Mutating an antibody Fv against a Streptomyces methionine ABC transporter ATP-binding protein

The starting design was an antibody Fv modelled against the ATP-binding protein of a Streptomyces methionine ABC transporter, or possibly one domain of it. All structures and binding effects described here were computed, and none was measured. Numbering runs sequentially along each chain, without an antibody scheme.

Target sequence: MLPSRARTGEVLARFRASRERLAAAPGDGTARSAMDDDAYTLCVLMGRSTVHEAVMAAELHLAGPD

Starting design: VH: EVQLQESGPGLAKPSQTLSLTCSVTGSSIKSDGWNWIRKFPGNKLEYMGYISSNGKTDYNPSLKSQISITRDTSKNHYYLQLNSVTTEDTATYYCARDRNSGIPMDVWGTGTTVTVSS VL: DIVLTQSPASLPVSLGQRATISCRASKSLSYRGNSLFHWYQQKPGQPPKPLIYLESKLASGVPARFSGSGSGTDFTLNIHPVEEEDAATYYCQHELSEPDTFGGGTKLEIK

Computed backbone of the complex, before any changes:
Amino acid sequence: MLPSRARTGEVLARFRASRERLAAAPGDGTARSAMDDDAYTLCVLMGRSTVHEAVMAAELHLAGPD
Amino acid sequence: EVQLQESGPGLAKPSQTLSLTCSVTGSSIKSDGWNWIRKFPGNKLEYMGYISSNGKTDYNPSLKSQISITRDTSKNHYYLQLNSVTTEDTATYYCARDRNSGIPMDVWGTGTTVTVSS
Amino acid sequence: DIVLTQSPASLPVSLGQRATISCRASKSLSYRGNSLFHWYQQKPGQPPKPLIYLESKLASGVPARFSGSGSGTDFTLNIHPVEEEDAATYYCQHELSEPDTFGGGTKLEIK
Repeated sequence: MLPSRARTGEVLARFRASRERLAAAPGDGTARSAMDDDAYTLCVLMGRSTVHEAVMAAELHLAGPD
Repeated sequence: EVQLQESGPGLAKPSQTLSLTCSVTGSSIKSDGWNWIRKFPGNKLEYMGYISSNGKTDYNPSLKSQISITRDTSKNHYYLQLNSVTTEDTATYYCARDRNSGIPMDVWGTGTTVTVSS
Repeated sequence: DIVLTQSPASLPVSLGQRATISCRASKSLSYRGNSLFHWYQQKPGQPPKPLIYLESKLASGVPARFSGSGSGTDFTLNIHPVEEEDAATYYCQHELSEPDTFGGGTKLEIK
């Protein structure tokens, strides 16, 4: 069963934003928590065990043919 | 602080198109995804659909032939249209932000009740 | 569609006691032990608000007397000790697949 493209895109964008916020302020516990939760969500949506694989799968899903 | 407020007609007749507005303050709607949910008499909740930060939509398959969710980013509003309503569409309609910091549907509007009757 | 069945529909409980609310999914919600499963609380006259997210994490401002557990098809919300302010309807929800669905609700009543 394929996840929604809209939801996938939103979670991916949020993950990336949280990651950038954390990189700019490594002690930001809120950004770390958000990044972890978004990574978790993306992994479950994409059916992957690592965030790297989940990001790759999400990009393919968003760019994919019908 | 993000706040959401629904507005709608209160009363609609069968076969009409129901149009609702969610007014968002405290955040740009371009930054987040946004949901519509309804609560029927008897307190059952139904997830209706979603519009993403990029404007893409997902709809509950049971509503797909009737529903449209759109937004106006210049007014910071998003909208629900439900075509060909029946008395079974009588409900309290909520708008909700998709999530913040991993928490889904973290902010909801206060709800607007729509009664569909002849 | 994945159907979420909550039990009980109505739960009278005495102050200070434990309330246990069950939600069962018609299909496993877990991928490798992980799931997108949430609980909401709706007090009279208010919209629903998040209570527990990602199975067991407390939403912002939720006291530690609330806890969530479970996996696969069986999920549980526990409240201990129950306080007067906990009188509300509780809903489970998943977002694994379309459509997202809610359980039918459990109305917690203080005896």

The Fv straddled two helical stretches of the target. The heavy chain mainly covered the first, meeting the target's Ala6, Glu10 and Arg14, while light-chain Glu95 and Asp100 paired with the target's Arg7. Light-chain CDR-L1 and CDR-L2 lay along the second, from the target's Asp37 past Tyr40 to the loop at Gly47 to Ser49. Each design was compared with the best so far, the baseline.

The first design carried light-chain D100F, and its predicted affinity fell sharply. Asp100 had formed a salt bridge with the target's Arg7, and with phenylalanine there the Fv could not be placed reliably. Trading a countercharge for a bulky neutral ring was the likely cause.

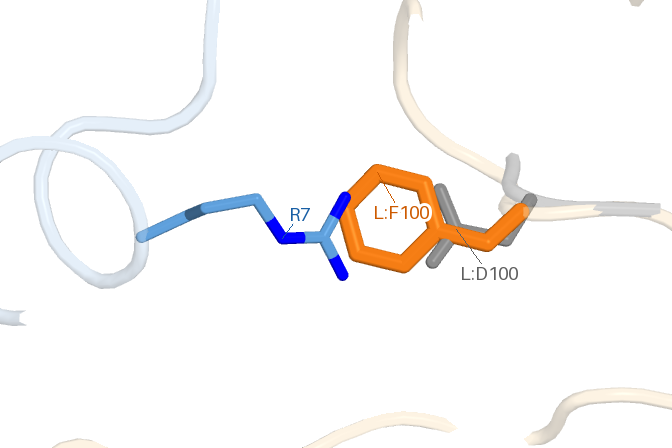
Light-chain D100F, laid onto the earlier pose by the target's Arg7, with the old side chain gray, the new one orange and target residues blue. Dashes in these pictures mark polar contacts in a single prediction; the text goes by what most predictions agree on, which may be fewer bonds.

Relative to the baseline, light-chain Y31F strengthened the predicted association and was carried forward. Tyr31 had rested against the target's Gly47 and Arg48 and hydrogen-bonded to the Gly47 backbone. Phenylalanine kept the packing without that bond, and light-chain Asn34 also lost a hydrogen bond to the target's Tyr40. The ring seemed to be what mattered, perhaps because a hydroxyl is costly to strip of water.

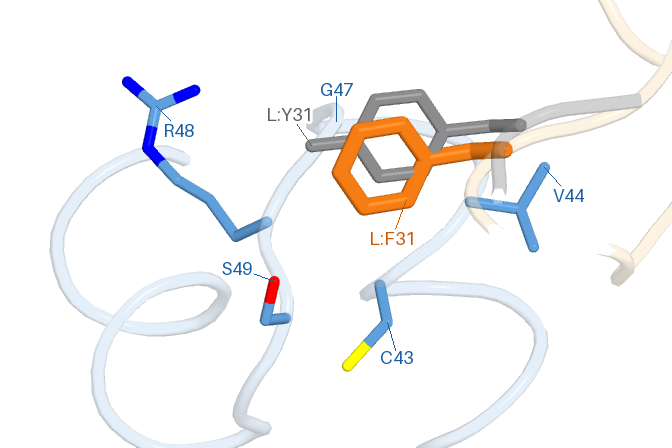
Light-chain Y31F near the target's Val44, Gly47 and Arg48.

Heavy-chain S31R with light-chain F31I and L54D was predicted to fall far below the baseline, and gave no dependable model of the complex. Ser31 had only grazed the target's Glu10 and Arg14, Phe31 had lain against its loop, and Leu54 against its Asp37 and Tyr40. An aspartate beside Asp37 may have been repelled, but no mutation could be singled out.

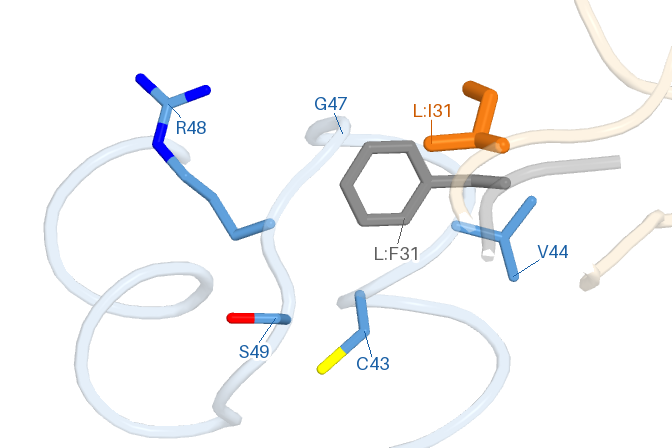
Light-chain F31I near the target's Val44, Gly47 and Arg48.

With heavy-chain D32S and N100G and light-chain S97E, predicted affinity dropped steeply and the binding geometry became uncertain. Asp32 had paired with the target's Arg14, Asn100 had brushed the same arginine, and Ser97 had touched the target's Met1. A lost charge pair or a glycine-loosened CDR-H3 could each have contributed.

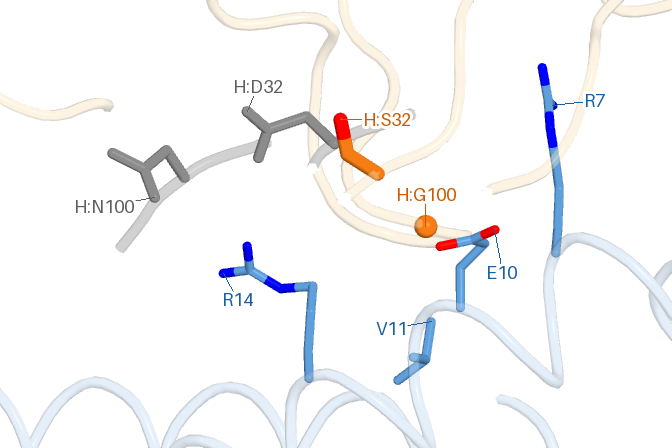
Heavy-chain D32S and N100G near the target's Arg7, Glu10, Val11 and Arg14.

Heavy-chain G33L greatly weakened the predicted association. Gly33 had sat just within reach of the target's Glu10, and the mutant found no convincing placement. There was probably no room for leucine, or the loop needed glycine's backbone freedom.

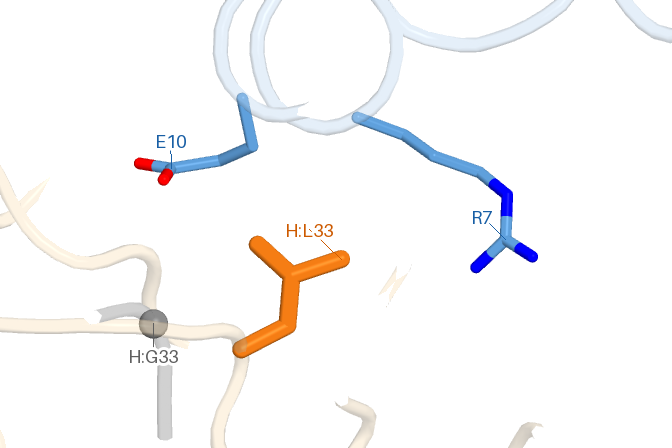
Heavy-chain G33L near the target's Arg7 and Glu10.

Heavy-chain D58E with light-chain S35G and Y53K came out below the baseline in predicted binding. Asp58 had hydrogen-bonded to the target's Ser4 and Ala6 backbone, whereas the longer glutamate merely leaned on Ser4. Gly35 preserved the backbone bond to the target's Tyr40, and Lys53 turned a hydrogen bond with its Asp37 into a salt bridge. Heavy-chain Asp32 lost its pairing with the target's Arg14. The new bridge apparently did not repay the losses.

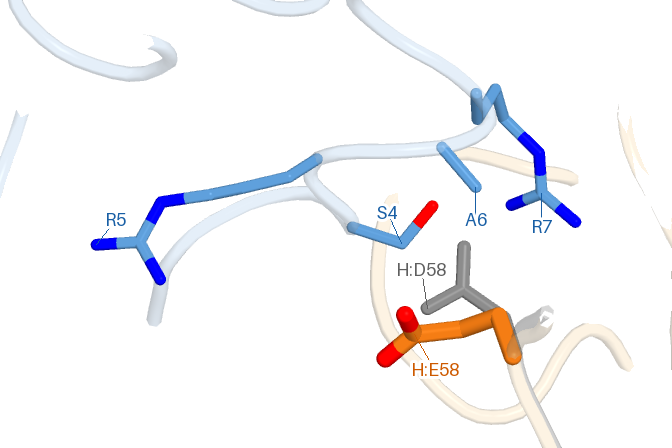
Heavy-chain D58E near the target's Ser4, Ala6 and Arg7.

The next design introduced light-chain L36P, and predicted affinity fell a long way. Leu36 had covered the target's Tyr40, Thr41, Val44 and Leu45, a largely nonpolar helix face. The proline version could not be positioned with any certainty, plausibly because nothing made up for that lost coverage.

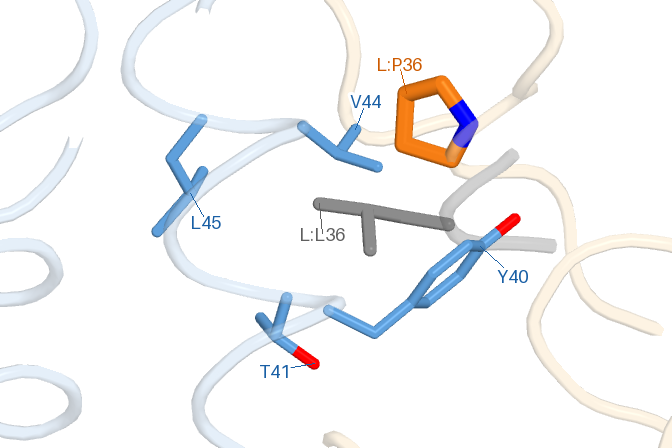
Light-chain L36P against the target's Tyr40, Thr41, Val44 and Leu45.

Heavy-chain S31Y left the predicted association much weaker, with no trustworthy binding arrangement. Ser31 had made only glancing contact with the target's Glu10 and Arg14, so the contacts did not explain the loss. Arginine here had also been part of a poor design, hinting that large side chains fit badly.

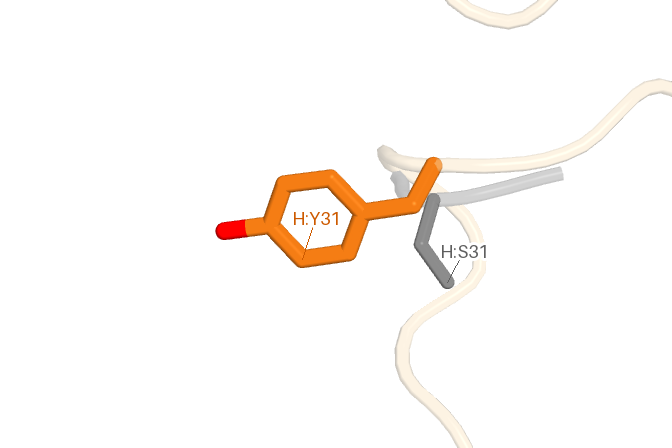
Heavy-chain S31Y, with no target residue close enough to draw.

Predicted binding for heavy-chain S53L lay far below the baseline. Ser53 had held the target's Glu10 through both side-chain and backbone hydrogen bonds, and the mutant had no well-defined placement. Leucine offers a carboxylate no side-chain donor and may also have crowded it.

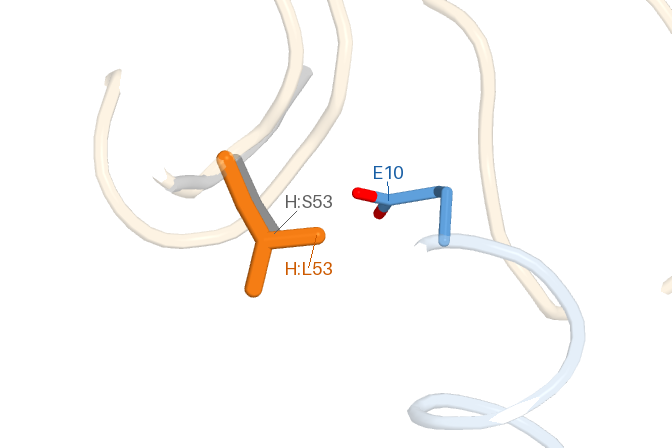
Heavy-chain S53L, laid onto the earlier pose beside the target's Glu10.

Heavy-chain K56L and N100L came together with light-chain L36P, and predicted affinity rose, making this the baseline. Leu56 lay against the target's Ala6, as lysine had. Where Asn100 had skimmed the target's Arg14, Leu100 settled against its Arg7, Glu10 and Val11. Pro36 retained only faint contact with the target's Tyr40 and Val44.

The surroundings shifted too. Heavy-chain Tyr50 gained contact with the target's Arg7, and heavy-chain Asp58 exchanged its Ser4 hydrogen bond for a salt bridge to that arginine. Heavy-chain Asp32 lost its bridge to the target's Arg14, and heavy-chain Arg99 now had Arg14 as its like-charged neighbor instead of Arg7. Since L36P alone had done badly, the heavy-chain pair probably compensated, perhaps through the new nonpolar contact, though neither leucine was tested separately.

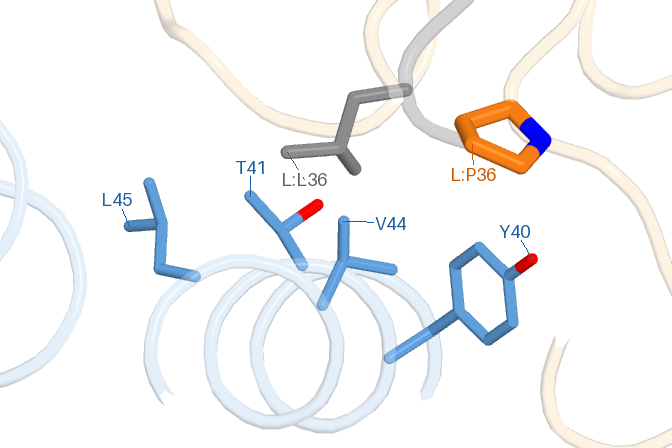
Light-chain L36P beside the target's Tyr40, Thr41, Val44 and Leu45.

Heavy-chain D98E weakened the predicted association severely, leaving the Fv's position unresolved. Asp98 had no persistent contact with the target, so any effect was presumably indirect, perhaps on the shape of CDR-H3.

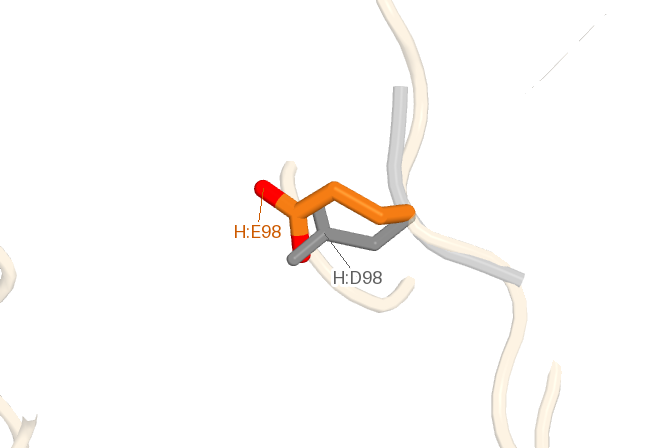
Heavy-chain D98E, laid onto the earlier pose, with no target residue near enough to show.

Light-chain R32L placed above the baseline in predicted binding and was kept. Arg32 had touched the target's Tyr40, Cys43 and Ser49 and hydrogen-bonded to the Ser49 backbone. Leucine kept only the packing with Cys43 and Ser49, while light-chain Asp100 regained a salt bridge to the target's Arg7, which had lapsed along the way. A compact nonpolar group may suit the cysteine better than a flexible, charged one.

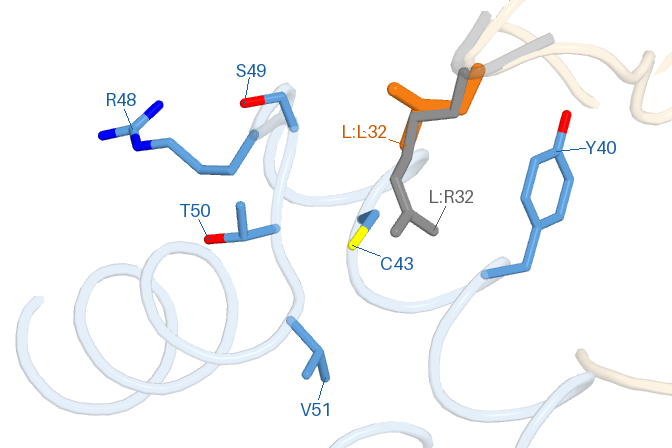
Light-chain R32L near the target's Tyr40, Cys43 and Ser49.

Heavy-chain D98E was tried again on this baseline, and predicted affinity fell heavily. Unlike the aspartate, Glu98 reached the target's Arg7 and formed a salt bridge, and light-chain Tyr53 gained a hydrogen bond to the target's Asp37. However, heavy-chain Leu100 and light-chain Asp100 both lost hold of Arg7. The glutamate appeared to compete for an arginine that already had better partners.

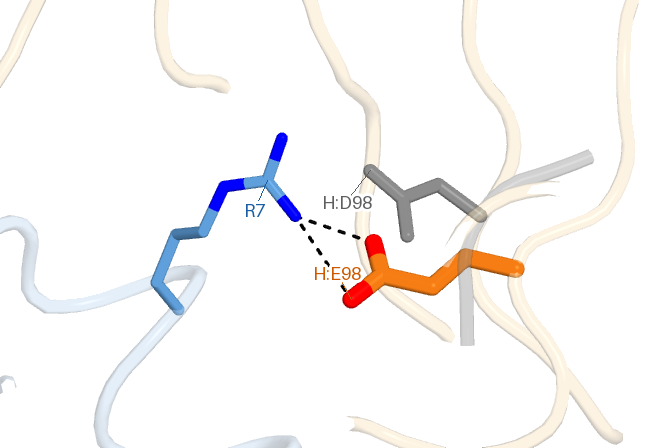
Heavy-chain D98E beside the target's Arg7.

Heavy-chain G102P and I103L with light-chain K57R greatly reduced the predicted association and yielded no credible complex. Gly102 had been at the fringe of the target's Asp37, Ile103 had made no lasting contact, and Lys57 had formed a salt bridge with Asp37. Proline may have distorted CDR-H3, but the three effects were not separable.

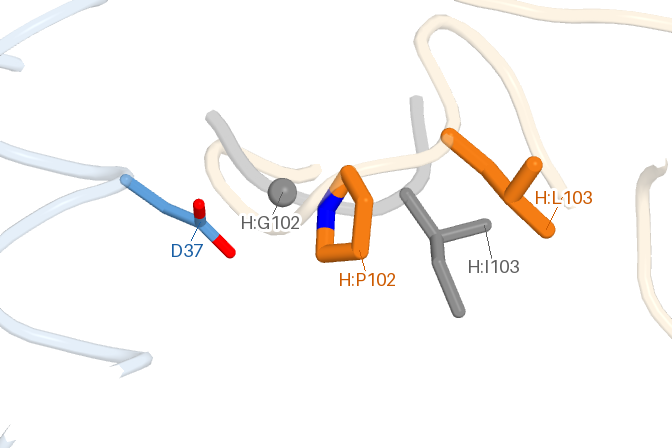
Heavy-chain G102P and I103L near the target's Asp37.

Heavy-chain K30T was about level with the baseline in predicted binding and was not adopted. Neither lysine nor threonine engaged the target steadily, which fitted the lack of effect.

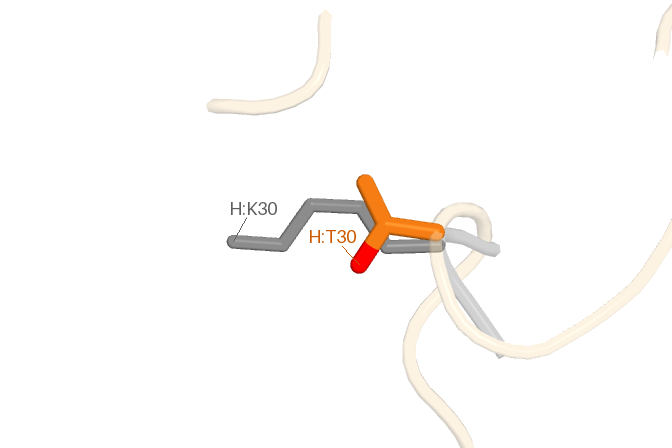
Heavy-chain K30T, with no target residue within drawing range.

With heavy-chain D58R and light-chain S35K and Y53W, predicted affinity plunged and no reliable placement emerged. Asp58 had touched the target's Ser4 and paired with its Arg7, Ser35 had made a backbone bond to its Tyr40, and Tyr53 had lightly touched its Asp37. Reversing the charge beside Arg7 was a natural suspect, although the bulkier light-chain residues could also have interfered.

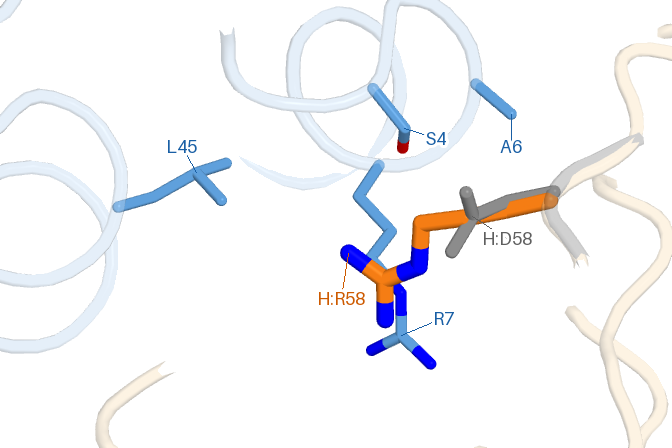
Heavy-chain D58R, laid onto the earlier pose near the target's Ser4, Ala6 and Arg7.

The best design overall combined heavy-chain K56L and N100L with light-chain Y31F, R32L and L36P. It was predicted to bind far better than the start, with a confidently modelled interface.

Final design: VH: EVQLQESGPGLAKPSQTLSLTCSVTGSSIKSDGWNWIRKFPGNKLEYMGYISSNGLTDYNPSLKSQISITRDTSKNHYYLQLNSVTTEDTATYYCARDRLSGIPMDVWGTGTTVTVSS VL: DIVLTQSPASLPVSLGQRATISCRASKSLSFLGNSPFHWYQQKPGQPPKPLIYLESKLASGVPARFSGSGSGTDFTLNIHPVEEEDAATYYCQHELSEPDTFGGGTKLEIK

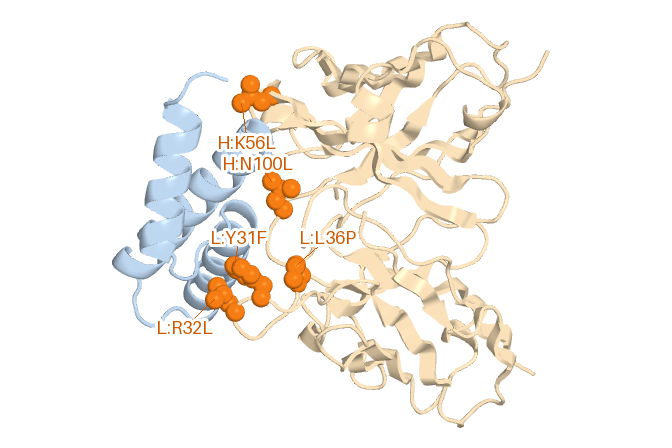
The whole final complex, with the target pale blue, the binder pale orange and side chains that differ from the start as orange spheres.

On the target's first helix, the predictions favored surrounding Arg7 with heavy-chain Asp58 and light-chain Asp100, supported by heavy-chain Tyr47 and Tyr50. The target's Glu10 suited a small hydrogen-bond donor at heavy-chain 53. Leucines at heavy-chain 56 and 100, favored in combination, covered the target's Ala6 and Val11, and heavy-chain Ser101 bonded to its Arg14 and Asp38.

On the second helix and its loop, the predictions favored nonpolar light-chain residues: an aromatic ring at 31 over the target's Tyr40, Cys43, Val44 and Gly47, and leucine at 32 by its Cys43 and Ser49. The final model also kept light-chain Leu54 against the target's Tyr40, backbone bonds to that tyrosine from CDR-L1, and light-chain Lys57 opposite the target's Asp37.

The predictions disfavored bulk at heavy-chain 31, 33 and 53, glutamate at heavy-chain 98, and replacing the aspartates that faced the target's Arg7. Proline at light-chain 36 was tolerated only alongside the heavy-chain leucines, and an added salt bridge did not help when it displaced established contacts.